An arginine on one strand of the target, a C2 NT-type domain-containing protein from commelinid plants, presents a positive charge at a site otherwise rich in valines. The binder facing it is a 116-residue nanobody.

Target: MFKATRWRSGKNRNKAVFKLQFQVTQVPQQEWETMMVVLVPVEAGRATVRSERVPVIDGMCQWANPIYETVKLIYDAKAGKINGKVYQVTVWASGSTKAGVLGEVNVNLAEYAEVFKPSTVVLPLKGNAGALLHVTIQRMQADGEGREANEMEIPLKNHDGKH

Starting binder: EVQLVESGGGLVQAGGSLGLSCSASGLIFSENSFGWYRQAPGKQREFVARILTSGEAFYADTVKGRFTISRDNAKNTVYLQMNSLKPEDTAVYYCSSVNLLGDDYWGQGTLVTVSS

Structure prediction before any mutation:
């Protein structure tokens, strides 16, 4: 049916909202006191997110506030897949004697285009720290989900559907 | 203060090649990723290529296989080698940097004109 293919295409589904949650583990505890996550979409050329700074506790940082990123997903017929939406993720750390990058990784959000429940990936941070970045990724439901339910309402006897 | 200065723009025939350079000052070069963006008349600025601190490079689909981004940390310079140029590559090309904290900086641009 045209409705399924065209409707998904025309449901503003070129835009996807991803919920991201971050945790860093195996932090060298004695060097670092606080950390911040910085997100730079490779194509944007600027940070879209700088997180709050959170303390290192028992070799771990946990960012309680989720981060929402909106990307435009475009099917690449030549590659047979959705165009990559690569983010450079940098963990910036501050301690008593120094500040700097604990590590950085790349995350391709296009790989999670059909992931509508929380999914956690563990990525070693590039660098000599040995720290691990945990990224919980979930594509959020489209706004049209509620609209579809409303359009399928059956008129009640007391609410004449002739409006 | 951070300065990015592009050079190498000019007029070139379709099918030809052109190399762009971006000289960076006022930053720690090895701690920045760099990108090239272009803006054609009447169009929005678009991504061309980016090279990360690791040296990993990313390209827009429209330039893959024709353009190469590179960096020379000793000269604080970023390059864009453009081969097999097409008239639709005509644009002002901008150099961009992003530091490890996500601060972004932009050059003034260099004009590339590709004649048919």
């Amino acid at each position: 049916m045209f409705k399924a293919t065209r409707w998904r295409s025309g449901k503003n589904r070129n835009k996807a909202v991803f919920k991201l949650q971050f945790q860093v583990t195996q932090v060298p505890q004695q060097e670092w006191e606080t950390m911040m996550v910085v997100l730079v979409p490779v194509e944007a050329g600027r940070a879209t997110v700088r997180s709050e700074r959170v303390p290192v506790i028992d070799g771990m940082c946990q960012w309680a506030n989720p981060i929402y990123e909106t990307v435009k997903l475009i099917y690449d017929a030549k590659a047979g897949k959705i165009n990559g939406k690569v983010y450079q993720v940098t963990v910036w750390a501050s301690g008593s004697t120094k500040a700097g990058v604990l590590g950085e990784v790349n995350v391709n959000l296009a790989e999670y285009a059909e992931v509508f429940k929380p999914s956690t990936v563990v990525l070693p941070l590039k660098g000599n720290a040995g720290a691990l970045l945990h990224v919980t990724i979930q594509r959020m439901q489209a706004d049209g989900e509620g609209r579809e339910a409303n359009e399928m309402e059956i008129p009640l006897k007391n609410h004449d559907g002739k409006h | 203060e951070v300065q990015l200065v592009e050079s190498g723009g000019g007029l070139v025939q379709a099918g030809g090649s052109l190399g762009l350079s971006c000289s960076a000052s006022g930053l720690i070069f090895s701690e920045n990723s760099f990108g090239w963006y272009r803006q054609a008349p009447g169009k929005q600025r678009e991504f061309v290529a980016r090279i990360l601190t690791s040296g990993e490079a990313f390209y827009a689909d429209t330039v893959k296989g024709r353009f190469t981004i590179s960096r020379d940390n000793a000269k604080n310079t970023v390059y864009l080698q453009m081969n097999s140029l097409k008239p639709e590559d005509t644009a002002v090309y901008y150099c961009s940097s992003v530091n490890l904290l996500g601060d972004d900086y932009w050059g003034q641009g260099t004009l590339v004109t590709v004649s048919s």

None of these binders has been made or tested, so structures and outcomes alike are computed predictions. Numbering runs sequentially along each chain, without an antibody scheme, and both chains have an Arg50. Each round alters the incumbent, the best binder so far, in its binding loops (CDR1 to CDR3).

## Round 1: position 103

Up, down or flat: where does aspartate 103 to tyrosine send predicted binding?

Result: Up, and the variant becomes the incumbent. In CDR3, Asp103 forms a salt bridge with target Arg50, whereas Tyr103 lies against that arginine. An aromatic ring may suit its broad, flat charged group better than an exposed ion pair does.

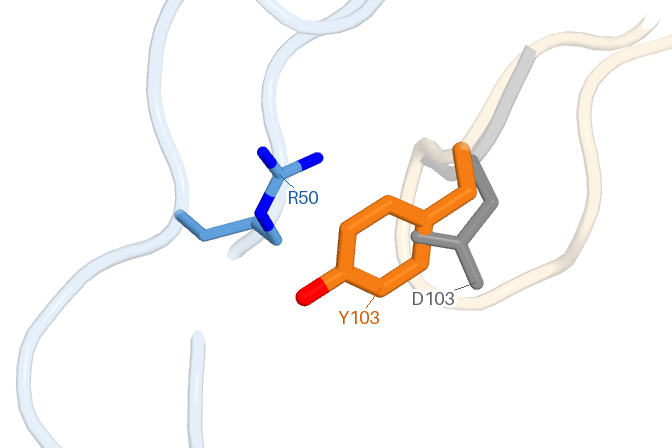
Aspartate 103 to tyrosine beside target Arg50, with the old side chain gray, the new one orange and the target blue. The close-ups each come from a single predicted structure, whose polar contacts are dashed; the text counts only contacts that most of the models share.

## Round 2: positions 50, 56, 96, 101

Do arginine 50 to lysine, glutamate 56 to tryptophan, serine 96 to arginine and leucine 101 to phenylalanine together improve or spoil binding?

Result: They are predicted to spoil it badly and are dropped. The original residues reach target Val42, Asn106, Gly45, Arg50 and Trp92. The variant cannot be placed reliably, so its contacts are unknown.

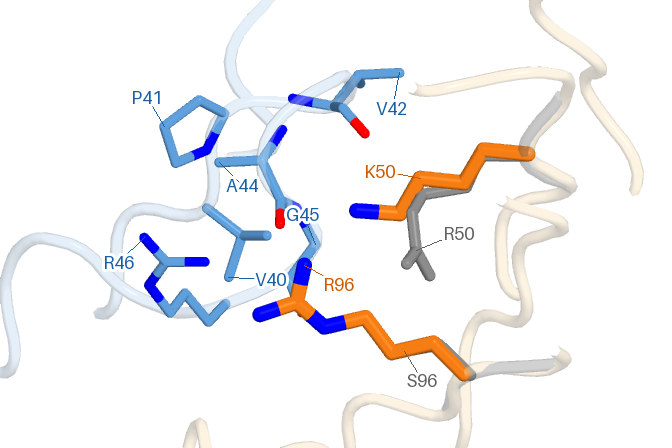
Arginine 50 to lysine and serine 96 to arginine, overlaid on the incumbent's pose near target Val42 and Gly45.

## Round 3: positions 50, 56, 100, 102

Do arginine 50 to phenylalanine, glutamate 56 to serine, leucine 100 to arginine and glycine 102 to valine compromise recognition?

Result: Yes, modelled recognition suffers severely, and the incumbent stays. The replaced residues supply hydrogen bonds to target Val42, Asn106, Ala47 and Arg50, plus contact with Val101. No dependable pose emerges, and no single substitution can be blamed.

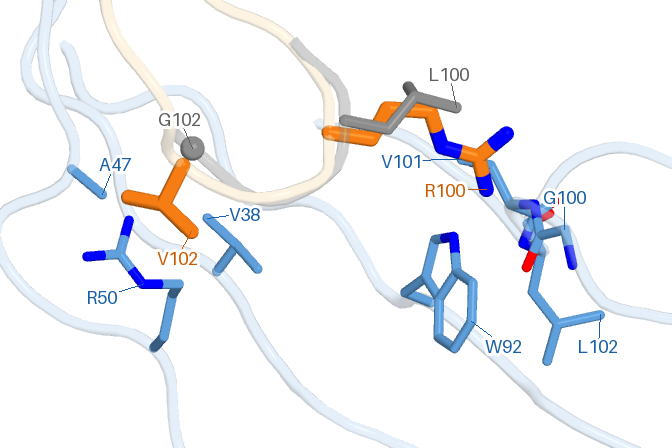
Glycine 102 to valine and leucine 100 to arginine, overlaid on the incumbent's pose near target Ala47, Arg50 and Val101.

## Round 4: positions 52, 96, 103, 104

Which way does binding move with leucine 52 to glutamine, serine 96 to valine, tyrosine 103 to phenylalanine and aspartate 104 to proline?

Result: Far down in the prediction, so none is kept. In the incumbent, Leu52, Tyr103 and Asp104 rest on target Gln88, Arg50 and Arg46 respectively. The variant's placement is too uncertain to explain the loss.

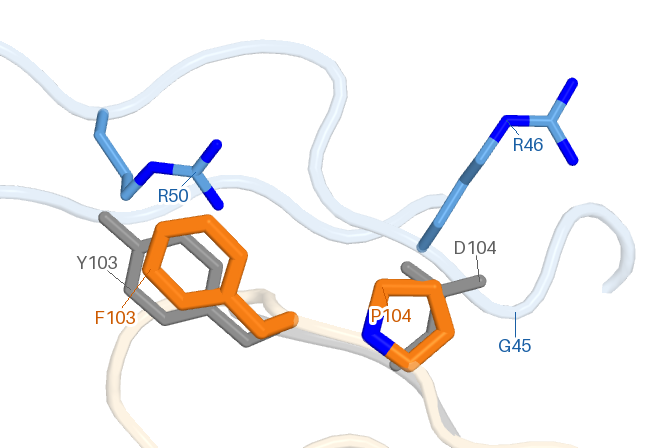
Aspartate 104 to proline and tyrosine 103 to phenylalanine, overlaid on the incumbent's pose near target Arg46 and Arg50.

## Round 5: position 58

Does phenylalanine 58 to glutamate tend to help or harm binding?

Result: It seems to do neither in the model, and Phe58 stays. This CDR2 ring touches target Val42 and Val86, while glutamate reaches only Val86. New hydrogen bonds from binder Ser33 and Arg50 to target Gln88 may offset contacts lost at target Val42 and Glu43.

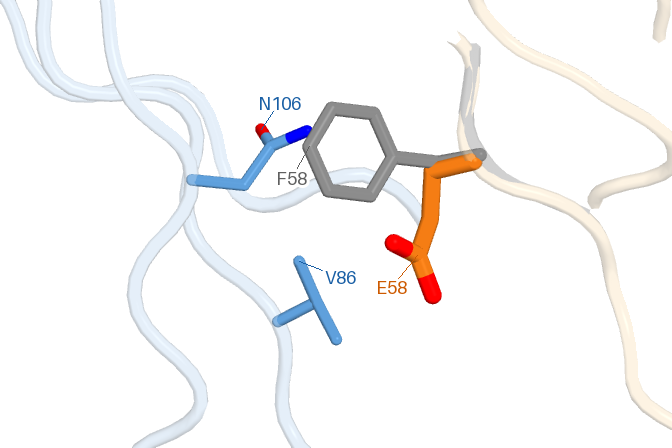
Phenylalanine 58 to glutamate near target Val86 and Asn106, with the old binder overlaid on the new pose.

## Round 6: position 101

Does leucine 101 to methionine compromise recognition?

Result: No, predicted recognition is about the same, and Leu101 stays. Both CDR3 residues meet target Trp92 and hydrogen-bond through their backbone to target Arg50. Methionine also reaches target Met36, with no evident benefit.

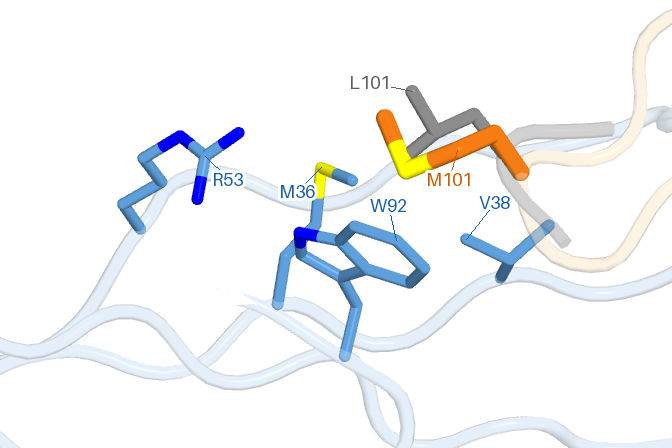
Leucine 101 to methionine beside target Met36 and Trp92.

## Round 7: positions 33, 58, 100, 103

Is binding up, down or flat with serine 33 to proline, phenylalanine 58 to isoleucine, leucine 100 to isoleucine and tyrosine 103 to arginine?

Result: Computed binding is sharply down, and the set is discarded. The binder shifts, with Pro33 against target Gln88, Ile58 against Asn106 and Ile100 against Trp92. Binder Arg103 only grazes target Arg50, and hydrogen bonds to the backbone of target Val42 and Glu43 disappear, both plausible costs.

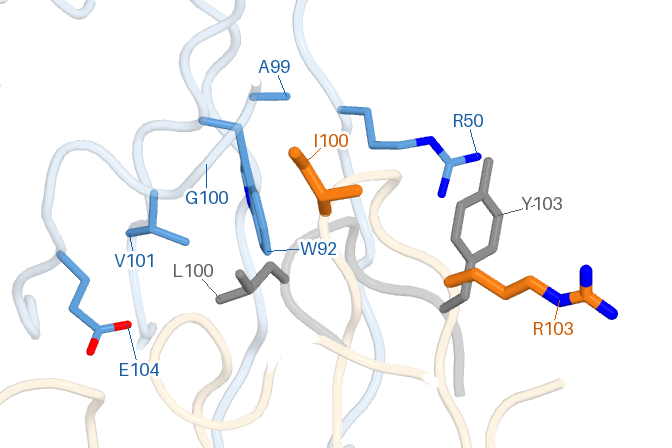
Leucine 100 to isoleucine and tyrosine 103 to arginine near target Arg50, Trp92 and Val101.

## Round 8: positions 33, 58, 96, 103

Would serine 33 to aspartate, phenylalanine 58 to tyrosine, serine 96 to glycine and tyrosine 103 to valine improve or spoil binding?

Result: They are expected to spoil it greatly, so the incumbent holds. The two serines scarcely meet the target, while Phe58 and Tyr103 cover target Val42, Val86 and Arg50. Without a trustworthy pose for the variant, the cause stays open.

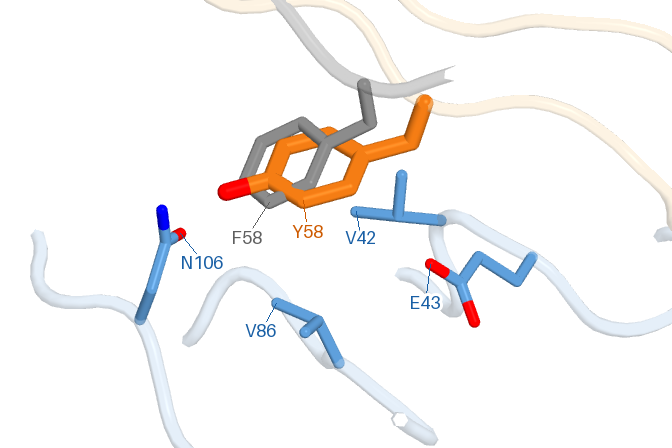
Phenylalanine 58 to tyrosine near target Val42 and Val86.

## Round 9: position 102

Does glycine 102 to proline compromise recognition?

Result: Yes, predicted recognition falls steeply, and Gly102 stays. Its backbone in CDR3 hydrogen-bonds to target Ala47 and Arg50, whereas the proline variant finds no convincing pose. Proline lacks an amide hydrogen and restricts backbone shape, and either could undo these bonds.

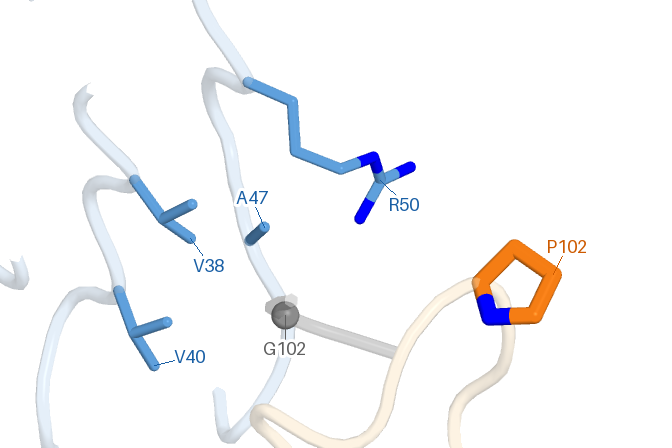
Glycine 102 to proline, overlaid on the incumbent's pose near target Ala47 and Arg50.

## Round 10: position 50

Up, down or flat: how does arginine 50 to leucine affect binding?

Result: Far down, by prediction, so the arginine stays. From CDR2, binder Arg50 leans on target Val42 and hydrogen-bonds to its backbone. Leucine's side chain cannot make that bond, which may be why the variant has no reliable placement.

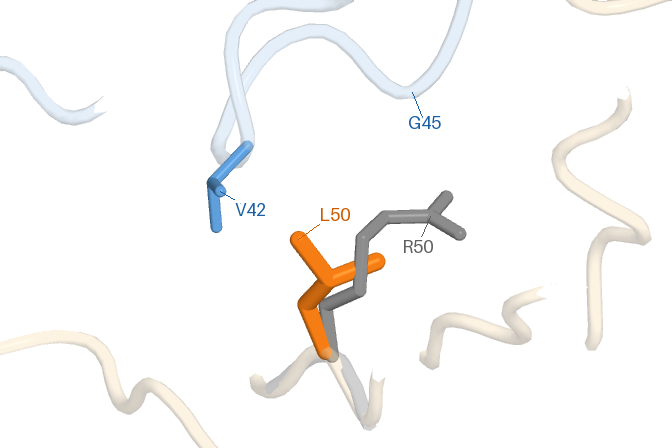
Arginine 50 to leucine, overlaid on the incumbent's pose near target Val42 and Gly45.

## Round 11: position 103

Does tyrosine 103 to arginine, on its own, improve or spoil binding?

Result: It badly spoils modelled binding, and Tyr103 stays. A positive charge replaces the ring beside target Arg50, and binder Arg45 ends up near target Arg46. Repulsion probably contributes, along with lost hydrogen bonds to target Val42 and Glu43.

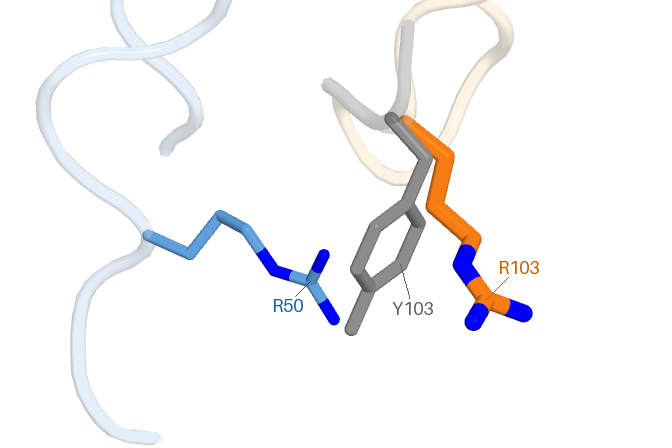
Tyrosine 103 to arginine beside target Arg50.

## Round 12: positions 52, 53, 98, 102

Do leucine 52 to glutamine, threonine 53 to arginine, valine 98 to isoleucine and glycine 102 to tyrosine compromise recognition?

Result: Yes, severely in the prediction, and all are dropped. In a shifted pose, Gln52 hydrogen-bonds to target Asn106 and Arg53 pairs with target Glu104. However, Ile98 leaves target Val40, Tyr102 loses glycine's backbone bonds, and Tyr103 leaves target Arg50. The new polar contacts apparently cannot make up for a dislodged CDR3.

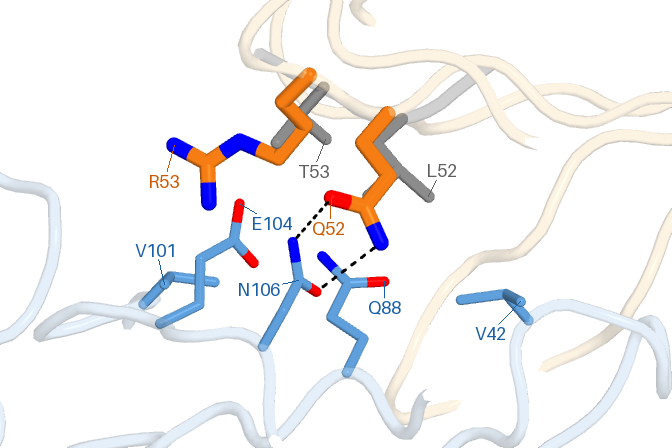
Leucine 52 to glutamine and threonine 53 to arginine near target Gln88, Glu104 and Asn106.

## Round 13: position 98

Does binding go up, go down or stay flat with valine 98 to threonine?

Result: Predicted binding goes up, giving a new incumbent. In CDR3, Val98 touches target Val40 and Gly45. Threonine, similar in shape but bearing a hydroxyl, gives up Val40 and adds a hydrogen bond to the Gly45 backbone, a likely source of the gain. Binder Tyr37 moves its bond from target Gly45 to Ala44, and binder Asp104 gains a salt bridge with target Arg46.

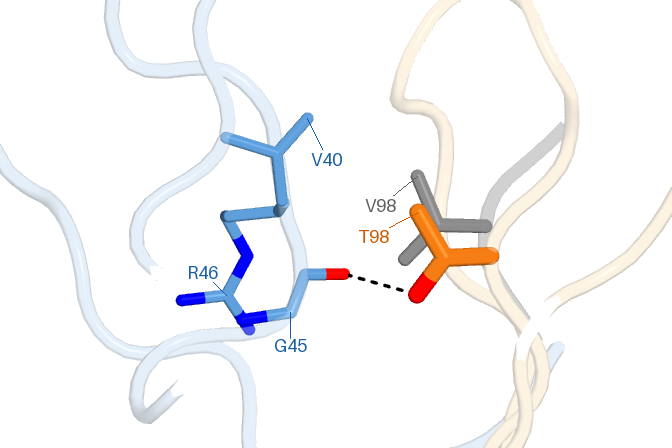
Valine 98 to threonine near target Val40, Gly45 and Arg46.

## Round 14: position 104

Is aspartate 104 to glutamine likely to improve or spoil binding?

Result: Neither, by prediction, so the incumbent is unchanged. This CDR3 position trades its salt bridge with target Arg46 for hydrogen bonds to the backbone of target Ala44 and Gly45, seemingly an even exchange.

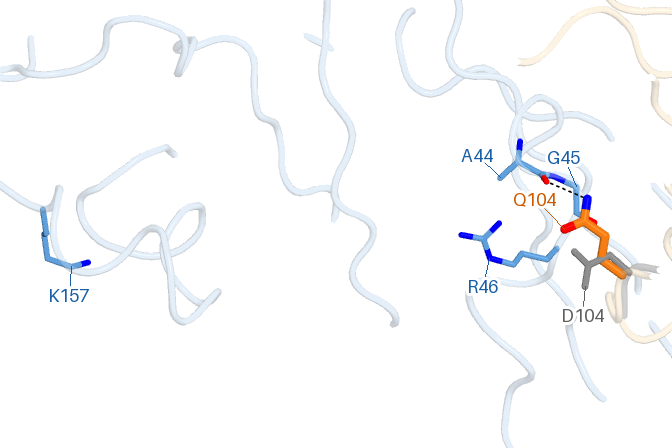
Aspartate 104 to glutamine near target Ala44, Gly45 and Arg46.

## Round 15: position 53

Does threonine 53 to tyrosine compromise recognition?

Result: Yes, computed recognition weakens, and the tyrosine is dropped. Both CDR2 residues hydrogen-bond to target Glu104, and the ring also presses against it. These contacts do not explain the decline.

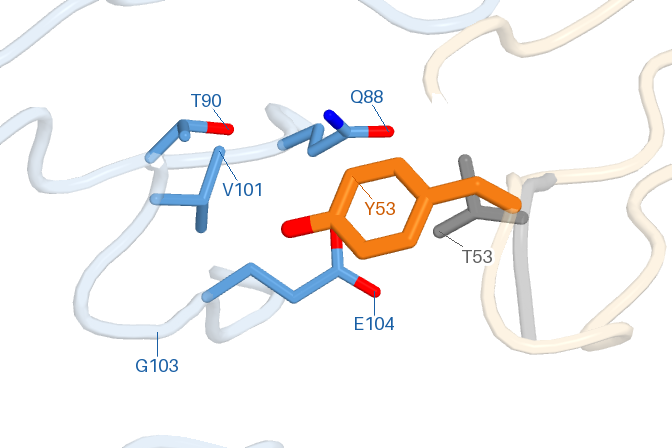
Threonine 53 to tyrosine near target Gln88, Val101 and Glu104.

## Round 16: positions 53, 54, 100, 104

Which way does binding move with threonine 53 to lysine, serine 54 to aspartate, leucine 100 to threonine and aspartate 104 to glutamine?

Result: Up in the model, and all four enter the incumbent. Lys53 replaces a hydrogen bond to target Glu104 with a salt bridge, and Asp54 pairs with target Lys126 where serine has no lasting contact. Thr100 keeps target Val101 but releases Trp92, while Gln104 swaps the bridge to target Arg46 for a bond to the Ala44 backbone. Since Gln104 alone is neutral, the matched CDR2 charges are a plausible explanation, though no variant isolates them.

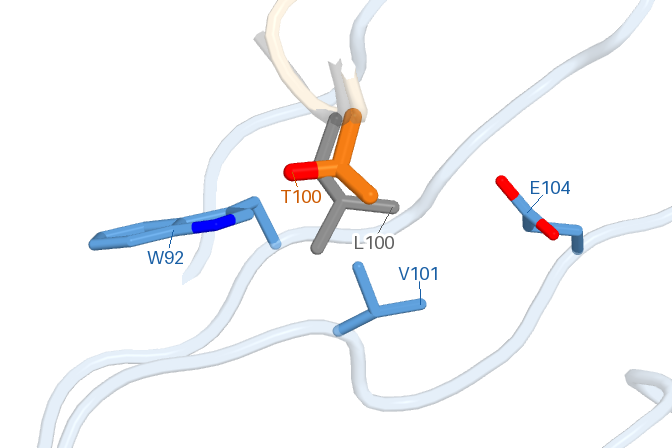
Leucine 100 to threonine near target Trp92, Val101 and Glu104.

## Round 17: position 100

Does threonine 100 to asparagine tend to improve or spoil binding?

Result: It seems to do neither in the prediction, and Thr100 stays. Asparagine keeps the contact with target Val101 and adds Trp92, suggesting that this CDR3 position accepts either small polar side chain.

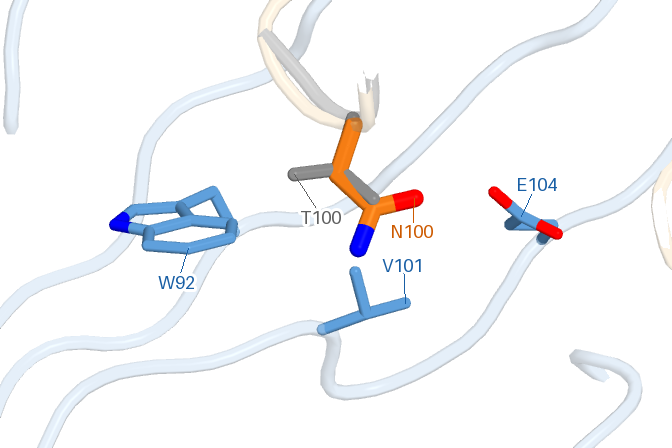
Threonine 100 to asparagine near target Trp92 and Val101, with the old binder overlaid on the new pose.

## Round 18: position 98

Does threonine 98 to aspartate compromise recognition?

Result: Yes, predicted recognition declines, and Thr98 stays. Aspartate still touches target Gly45 but loses the hydrogen bond to its backbone. Although binder Gln104 picks one up, position 98 appears to prefer a neutral donor to a charged acceptor.

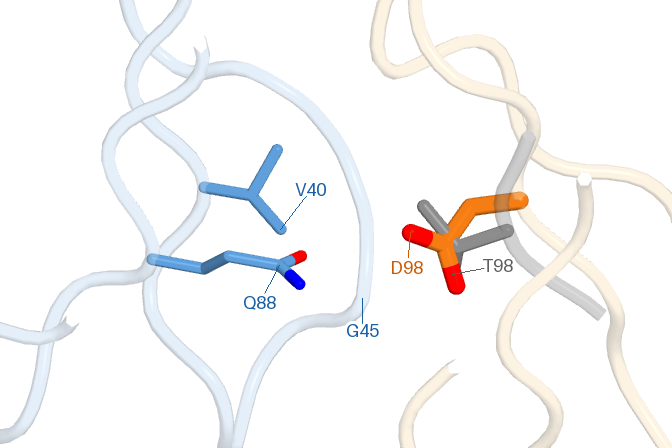
Threonine 98 to aspartate near target Val40, Gly45 and Gln88.

## The design and its target

The overall best is the round 16 design, predicted to bind far better than the start and with a confidently modelled interface. It carries Lys53, Asp54, Thr98, Thr100, Tyr103 and Gln104.

Final binder: EVQLVESGGGLVQAGGSLGLSCSASGLIFSENSFGWYRQAPGKQREFVARILKDGEAFYADTVKGRFTISRDNAKNTVYLQMNSLKPEDTAVYYCSSTNTLGYQYWGQGTLVTVSS

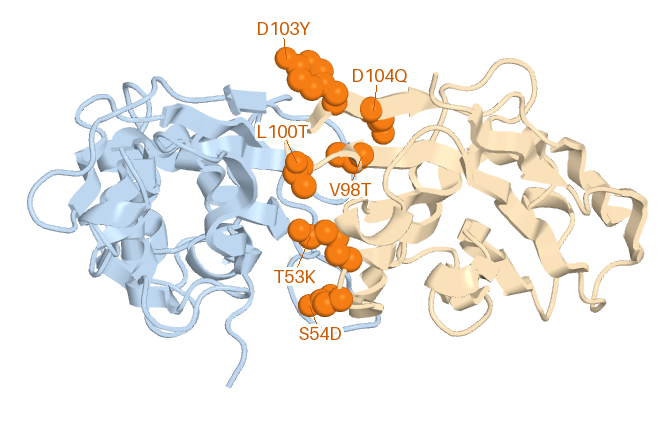
The whole final complex, with the target pale blue, the binder pale orange and side chains that differ from the start as orange spheres.

The predictions favor a binder that hydrogen-bonds to the backbone of the target loop from Val42 to Gly45, using framework Tyr37, Arg50 and Thr98. Around target Arg50, they favor tyrosine at binder position 103 and glycine at 102, whose backbone bonds there alongside that of 101. In CDR2, a positive side chain at 53 and a negative one at 54 complement target Glu104 and Lys126, though their benefit is seen only within a group.

There is latitude elsewhere in the binder: leucine or methionine at 101 against target Trp92, threonine or asparagine at 100, aspartate or glutamine at 104, and phenylalanine or glutamate at 58. The predictions argue against leucine at 50, tyrosine at 53, aspartate at 98, proline at 102, and an arginine at 103 facing the target's own.